# Shaping a minibinder against a cofilin-1-like protein

A helical methionine, with lysines and an isoleucine close by, marks the centre of the site on this target, a cofilin-1-like protein from Eupercaria. The binder is a helical minibinder of 90 residues.

Target sequence: MTSGVKCTDQVKDICKEMRVVKSDADQQKRIRLVLFKIEDSCIDVSRCVCEEELVKDGKDGFSCFQEMMVEGECCYILYDCHFDTKECRNKEELVFLTWCSDGASIKNKMCYAASKDAIKKCVGSIKHNLEMTEKVDCVNRAMFAEKLGKGIISLEGVSC

Starting binder: GLSPLEKLERALAEMDPSKASINEAYSLIDQVLAEEFANGEIDAEEVEIYKKMFPILLASHLRNKRRRRKRRRKERRRAYRALGLKPPDN

In silico complex, binder last:
């Protein structure tokens, strides 16, 4: 903590929205992924992807998540991850990822590492806090599922 | 001339996890932080934060480099066996 970087109001509002699942709301407008970037000493929303957009683009939450981890860049990702275990179907859990590509500048890596606590305060207490530097650690669903926990049999409707 | 930051980035990309290379990386980070502070890009508090963060970043970088080398060696051995050849030991 302590870089002096602050979250914008939009970041705060989106994090609050994603923490609350509204069963009676339009599920096509449900936010599935948010990409955060640091710009001008502020953490701000760079991209927000809803269920409708995933369907339109022929993608699921995991494939979109993989695309957000761009080589040479740093970002934060908040991902509403949907999966099944043998015991429980239709689980939905938030995953917070700090992505600092190994190829990103040293200054950027340090900035994102130092600013992480500011965004985590907005995200709140969630089960899954991950840090990645290479896409090989989540190249397929099985590898990513292992980071979330034991017993996951499908991720985003695709068998692991 | 390369800036200290550019020198650090090149050194990390080429780095073998030897003790001499690690000491060079720490020396370069001191130069980068001094330059960024002198340019007004970071303040004294940020210098201290970055000094605490760099060992963590360096350790992560070296782990990733070792894993990539191990993975490439494994992939190369698999390819040699698929062709019916004896893989190299390195």
């Amino acid at each position: 903590m302590t870089s002096g970087v602050k979250c914008t109001d939009q970041v705060k509002d989106i994090c609050k929205e994603m923490r609350v699942v509204k069963s009676d709301a339009d599920q096509q407008k449900r936010i599935r992924l948010v990409l955060f970037k640091i710009e001008d000493s502020c953490i701000d929303v760079s991209r927000c992807v809803c269920e409708e957009e995933l369907v339109k683009d022929g993608k699921d939450g995991f494939s979109c998540f993989q695309e957000m981890m761009v080589e040479g860049e740093c970002c934060y990702i908040l991902y509403d991850c949907h999966f099944d275990t043998k015991e429980c179907r239709n689980k939905e859990e938030l995953v917070f990822l700090t992505w600092c590509s190994d190829g990103a500048s040293i200054k950027n890596k340090m900035c994102y590492a130092a600013s992480k606590d500011a965004i985590k305060k907005c995200v709140g207490s969630i089960k899954h806090n991950l840090e990645m530097t290479e896409k090989v650690d989540c190249v397929n669903r099985a590898m990513f599922a292992e980071k979330l926990g034991k017993g996951i049999i499908s991720l985003e409707g695709v068998s692991c | 001339g390369l800036s200290p930051l550019e020198k650090l980035e090149r050194a990390l990309a080429e780095m073998d996890p030897s003790k001499a290379s690690i000491n060079e990386a720490y020396s370069l980070i001191d130069q980068v932080l001094a330059e960024e502070f002198a340019n007004g890009e970071i303040d004294a508090e940020e210098v201290e934060i970055y000094k605490k963060m760099f060992p963590i970043l360096l350790a992560s970088h070296l782990r990733n480099k070792r894993r990539r080398r191990k993975r490439r060696r494994k992939e190369r051995r698999r390819a040699y066996r698929a062709l019916g050849l004896k893989p190299p030991d390195n």

Every structure and every effect on binding described here comes from computation, not experiment.

At the start, binder helices 2 and 3 surround that methionine, Met110, while helix 1 covers target Ile106. Arginines farther along helix 3 meet the target's acidic Asp102, Glu134 and Asp137. Each candidate makes substitutions in the parent sequence, meaning the best binder so far, and only an improvement is carried forward.

## Tyr50 to Leu and Asn64 to Leu

What happens when both of these helix 3 residues become leucine?

The predicted effect is negative. In the parent sequence, Tyr50 lies against target Met110 and Asn64 hydrogen-bonds to target Thr133. The candidate has no reliable bound position. Leucine offers neither a ring nor a polar group, but either substitution could be responsible.

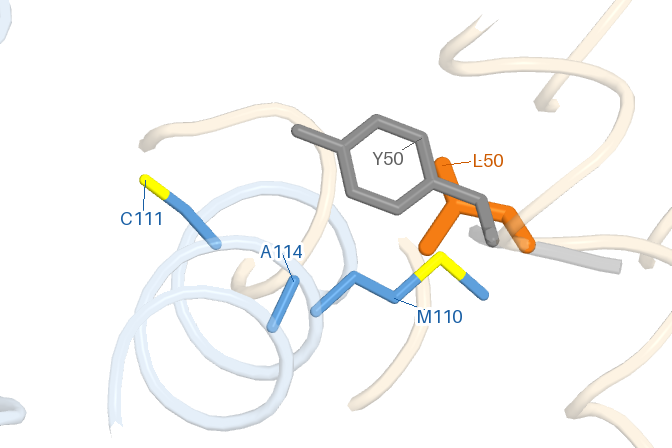
Tyr50 to Leu, overlaid on the parent pose near target Met110 and Ala114, with the old side chain gray, the new one orange and target residues blue. Each close-up shows one of several predicted models, with close polar atoms joined by dashes; the text follows the consensus of the predictions, so the two can differ.

## Met53 to Ile

How does a branched side chain fare at this helix 3 position?

It is predicted to weaken binding. Met53 rests on target Ala113, whereas the candidate cannot be placed with confidence. Isoleucine is shorter and stiffer, and may fit less easily among the present neighbours.

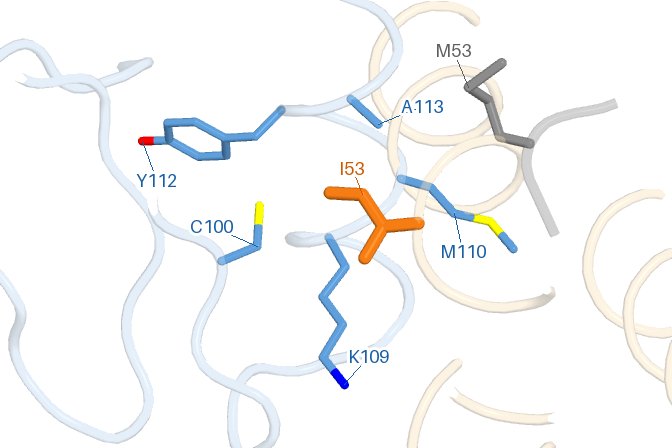
Met53 to Ile, overlaid on the parent pose near target Met110 and Ala113.

## Leu8 to Phe and Glu45 to His

What comes of adding rings to helices 1 and 3?

The pair is predicted to be deleterious. Leu8 sits against target Ile106, and Glu45 only grazes target Thr2. Phenylalanine might crowd the former contact, but the candidate's placement is uncertain and neither substitution is tested alone.

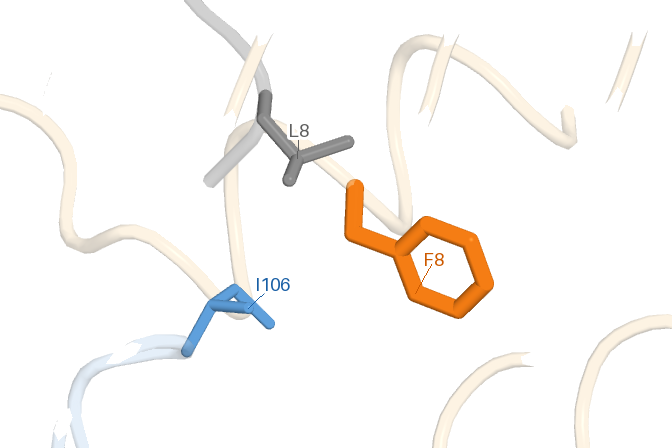
Leu8 to Phe, overlaid on the parent pose beside target Ile106.

## Leu57 to Val

What does a shorter hydrophobic side chain do midway along helix 3?

It is predicted to strengthen binding greatly, and this candidate becomes the parent sequence. Val57 keeps leucine's contacts with target Lys109 and Met110 and adds Ile106. Binder Glu9 also gains packing against target Ile106, and Asn64 a hydrogen bond to target Asp102, although Arg68 loses its packing against target Glu134. The smaller side chain may let the surfaces settle closer together.

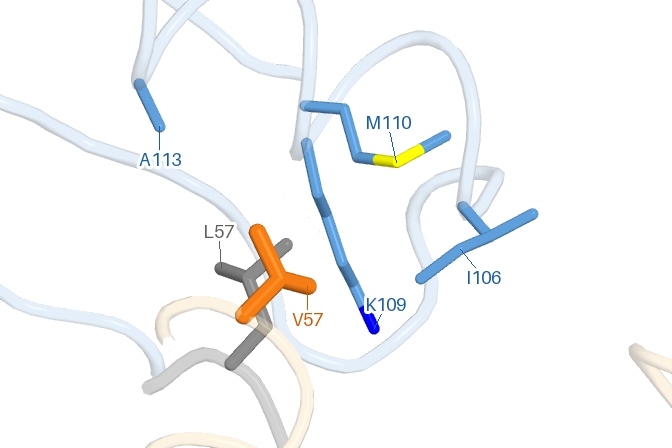
Leu57 to Val with target Ile106, Lys109 and Met110.

## Glu36 to Lys

How does the interface respond to a charge reversal on helix 2?

The predicted effect is strongly negative. Glu36 forms a salt bridge with target Lys107, whereas Lys36 puts a positive charge beside it. Binder Leu5 also loses its contact with that lysine. Repulsion between like charges is a likely cause.

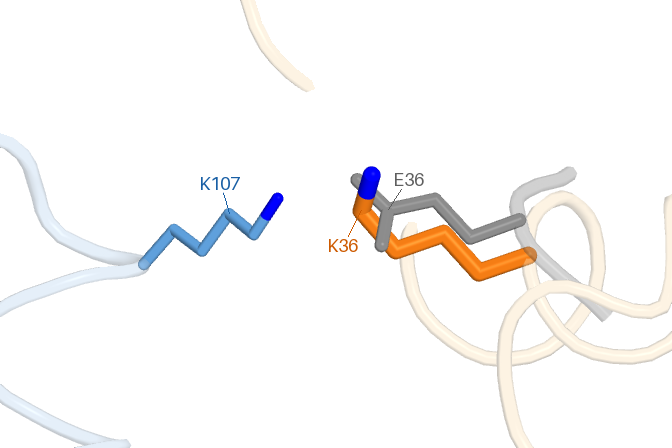
Glu36 to Lys beside target Lys107.

## Phe54 to Met

What follows when a flexible chain replaces this helix 3 ring?

Binding is predicted to be much weaker. Phe54 spans target Ile106 and Met110 in the parent sequence, and no dependable pose emerges with methionine. This patch probably needs the ring's broad, rigid shape as well as its hydrophobicity.

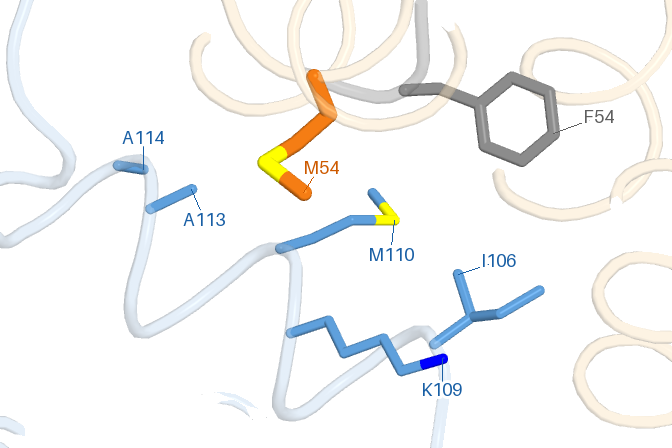
Phe54 to Met near target Ile106, Lys109 and Met110.

## Ile29 to Thr

Threonine branches as isoleucine does, so how does it compare on helix 2?

It is predicted to be highly deleterious. Ile29 touches target Met110, and the candidate lacks a trustworthy bound arrangement. A smaller side chain bearing a hydroxyl plausibly makes a poor partner for methionine.

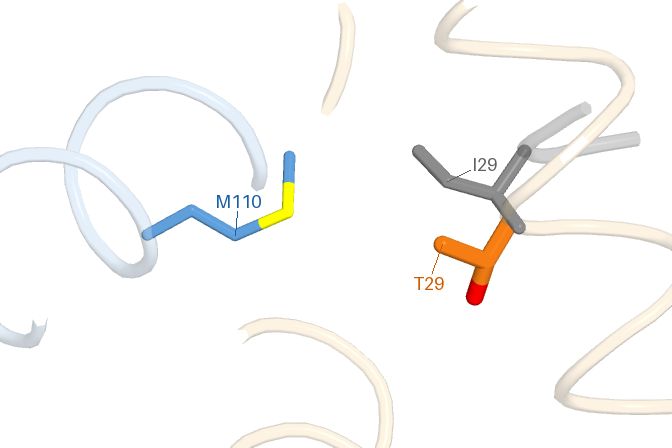
Ile29 to Thr, overlaid on the parent pose beside target Met110.

## Glu45 to Arg and Phe54 to Arg

What is the effect of arginine at both of these helix 3 sites?

The pair is predicted to weaken binding sharply. Glu45 has no stable target partner, Phe54 covers target Ile106 and Met110, and the candidate's pose is unresolved. Losing the ring may again be the problem, now with a charge against a nonpolar patch, though Arg45 could contribute.

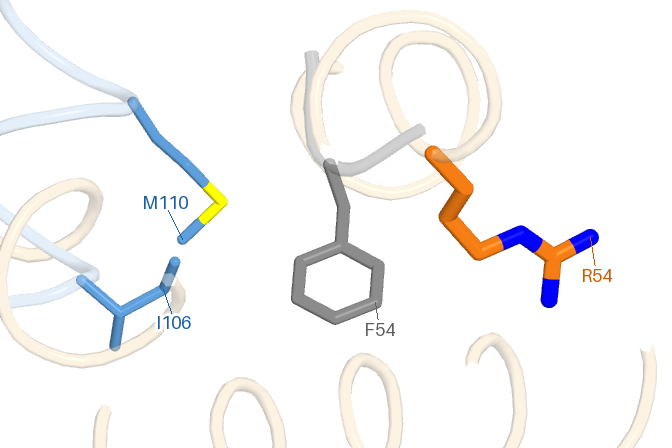
Phe54 to Arg, overlaid on the parent pose near target Ile106 and Met110.

## Leu5 to Gln

How does a polar residue fare near the start of helix 1?

It is predicted to be neutral, so the parent sequence stays. Leu5 leans on target Lys107, while Gln5 makes no lasting contact. That packing appears dispensable.

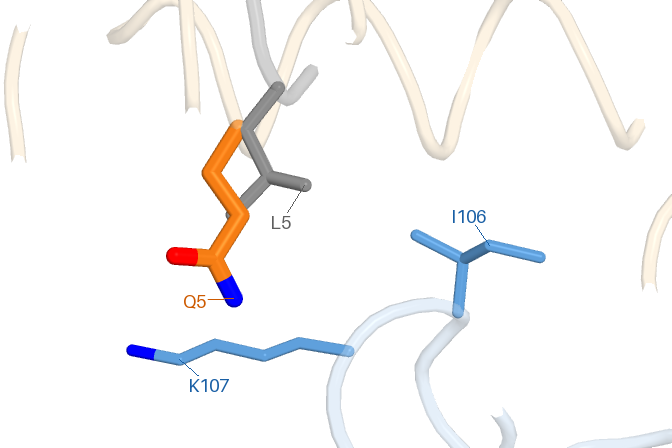
Leu5 to Gln near target Ile106 and Lys107.

## Ile49 to Tyr

What does tyrosine do at this position on helix 3?

Its predicted effect is negative. Ile49 lies against target Thr2 and Ser3. Tyr49 keeps those contacts, adds packing and backbone hydrogen bonds with target Met1 and Ala114, and hydrogen-bonds to target Asp117. These richer contacts do not explain the decline.

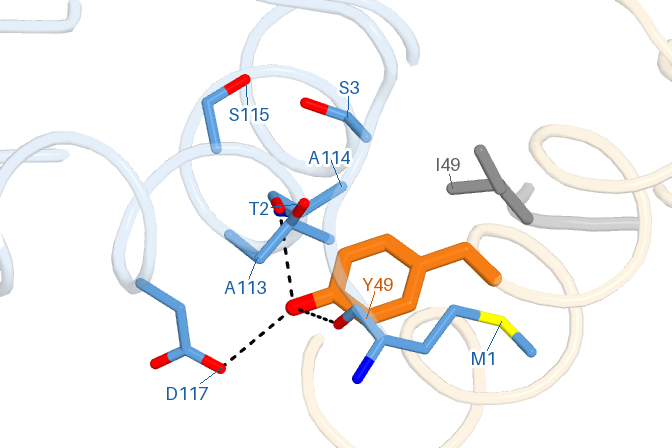
Ile49 to Tyr with target Met1, Thr2, Ser3, Ala114 and Asp117.

## Ile49 to Trp

And what does tryptophan do in the same place?

It is predicted to weaken binding greatly. Isoleucine's fit against target Thr2 and Ser3 gives way to an uncertain pose. Since the larger ring fares worse than tyrosine, space here may be limited.

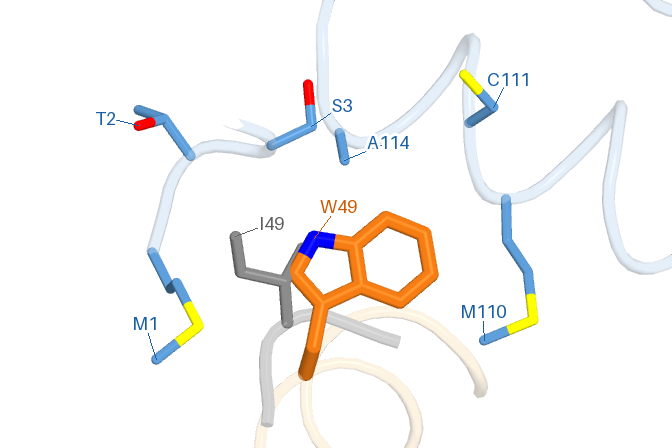
Ile49 to Trp near target Met1, Thr2, Ser3 and Ala114.

## Arg68 to Gly

What happens when this helix 3 side chain is removed?

The substitution is predicted to be strongly deleterious. Arg68 forms salt bridges with target Asp102 and Glu134, and the candidate has no convincing placement. Glycine cannot pair with those charges and may also loosen the helix.

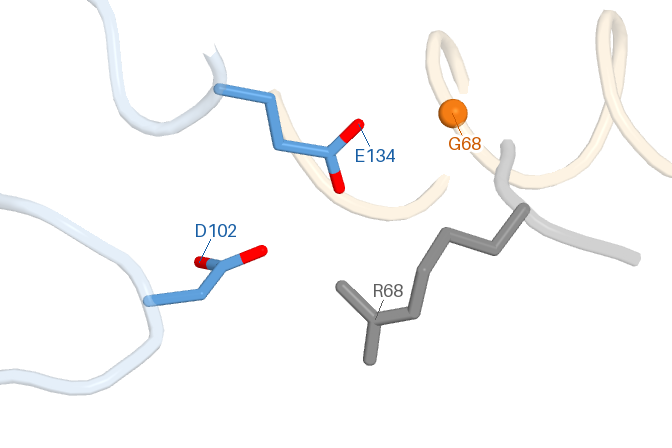
Arg68 to Gly with target Asp102 and Glu134.

## Tyr50 to Asn

How does a small amide compare with this helix 3 ring?

The predicted effect is positive, and Asn50 joins Val57 in the parent sequence. Like tyrosine, it touches target Met110, but it also lies against target Met1 and hydrogen-bonds to its backbone. Binder Ile29 and Ile42 now pack around that terminal methionine, and Glu36 bonds to its backbone.

In exchange, Ile29 leaves target Met110, and target Lys107 loses both the Leu5 contact and the Glu36 salt bridge. The smaller polar residue seems to make room for the target's N-terminus and help hold it.

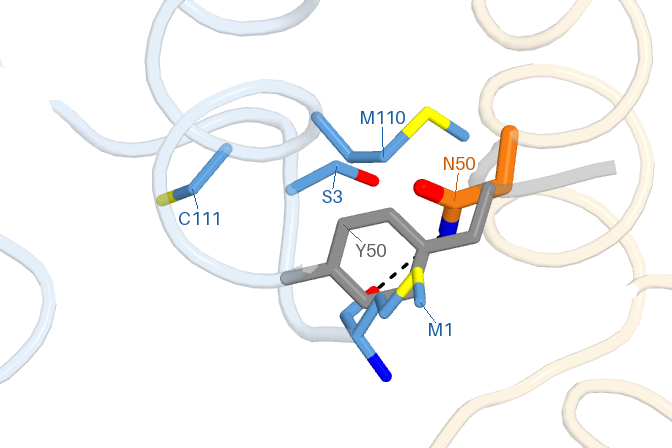
Tyr50 to Asn with target Met1, Ser3 and Met110.

## Asn50 to Glu and Arg71 to Thr

What results from adding an acid and removing a base on helix 3?

Together they are predicted to weaken binding. Glu50 stays on target Met110 but trades Met1 for a salt bridge with Lys107. Binder Ile29, Glu36 and Ile42 release target Met1 too, while Leu5 and Glu36 return to target Lys107. Thr71 has no steady partner, whereas Arg71 pairs with target Glu134. The loss at either end of the interface could account for the result.

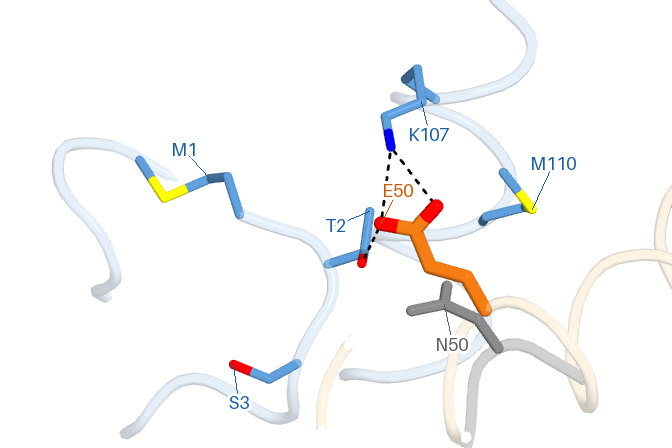
Asn50 to Glu with target Met1, Lys107 and Met110.

## Leu33 to Phe and Glu46 to Ser

How do a larger residue on helix 2 and a smaller one on helix 3 combine?

The combination is predicted to be deleterious. Phe33 presses on target Met1, which Leu33 only brushes, and Ser46 hydrogen-bonds to target Ser3, whose backbone Glu46 binds in the parent sequence. Glu36 regains its salt bridge with target Lys107, but Asn50 loses its hydrogen bond to target Met1 and Met53 leaves target Met110. The target's N-terminus may sit less well, though the two substitutions cannot be separated.

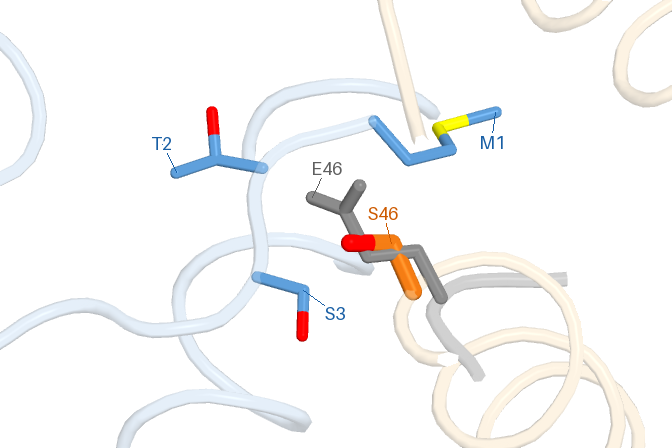
Glu46 to Ser with target Met1, Thr2 and Ser3.

## Ser60 to Ile and Asn64 to Thr

What do branched residues do on successive turns of helix 3?

They are predicted to be beneficial, and both enter the parent sequence. Ser60 skims target Thr133, and Ile60 makes only glancing contact with it and target Glu131. Thr64 keeps asparagine's hydrogen bond to target Thr133 and its packing against Asp102, loses the hydrogen bond to that aspartate, and adds packing against target Glu134.

Elsewhere, Glu46 loses its bond to target Ser3, Met53 its contact with target Met110, and Arg67 its salt bridge with target Glu134. A closer fit along the target loop may outweigh these losses, but neither substitution can be credited alone.

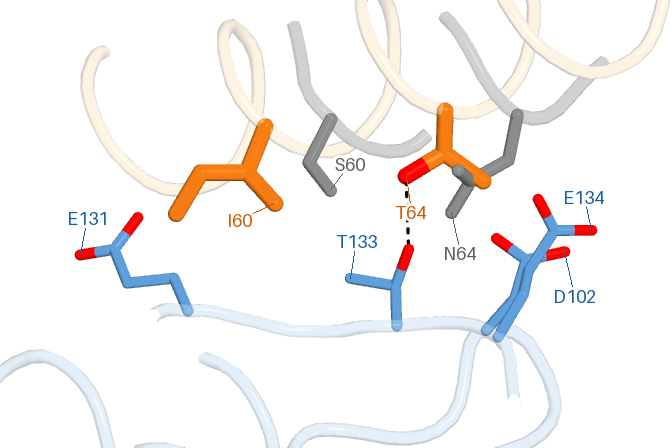
Ser60 to Ile and Asn64 to Thr with target Asp102, Glu131, Thr133 and Glu134.

## Met53 to Ile in the current parent sequence

How does this substitution behave with different neighbours?

It is now predicted to be neutral and is not kept. Met53 touches target Ala113 and Ala114, and Ile53 retains both while adding target Met110. The contrast with its earlier negative prediction suggests that tolerance here depends on the surrounding residues.

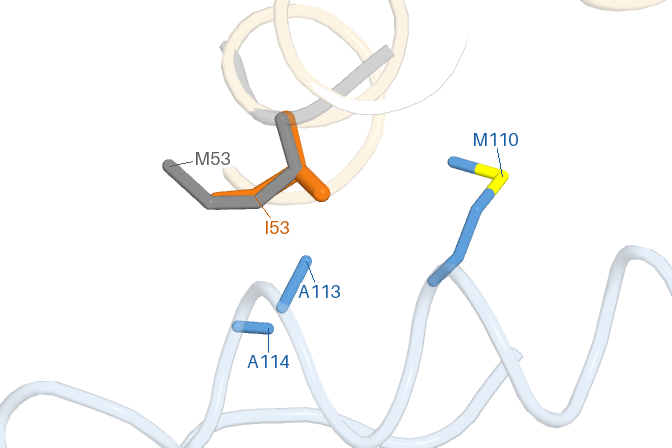
Met53 to Ile with target Met110, Ala113 and Ala114.

## What the predictions favor

The best design combines Tyr50 to Asn, Leu57 to Val, Ser60 to Ile and Asn64 to Thr. It has a confidently modelled interface and is predicted to bind far better than the starting binder.

Final binder: GLSPLEKLERALAEMDPSKASINEAYSLIDQVLAEEFANGEIDAEEVEINKKMFPIVLAIHLRTKRRRRKRRRKERRRAYRALGLKPPDN

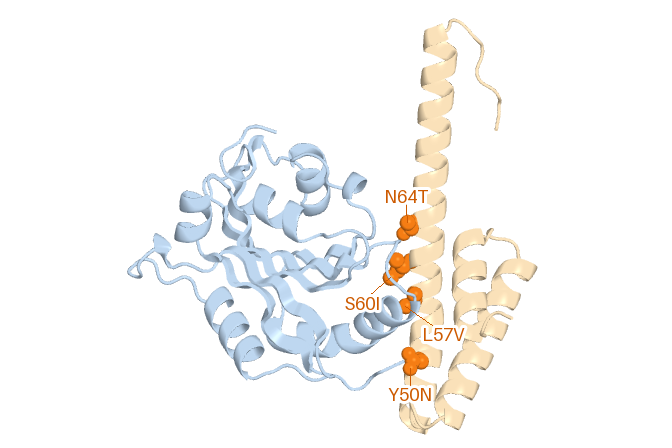
The final complex, with the target pale blue, the binder pale orange and side chains that differ from the start as orange spheres.

Around target Ile106 and Met110, the predictions favor well-fitted hydrophobic residues on the binder: aromatic Phe54 and compact Val57, supported by Leu8 and Leu12. For target Met1, they favor a small hydrogen-bonding residue at binder position 50, with nonpolar Ile29 and Ile42 and acidic Glu36, which in the final model also pairs with target Lys107.

At the target's acidic patch of Asp102, Glu134 and Asp137, they favor keeping binder Arg67, Arg68 and Arg71, with the clearest evidence for Arg68. Beside these, binder Ile60 and Thr64 are favored as a pair that preserves the hydrogen bond to target Thr133.

Binder positions 5 and, depending on context, 53 allow some variation. The predictions argue against a positive charge at 36, large rings at 49, a small polar residue at 29, and removing the ring at 54 or the arginine at 68.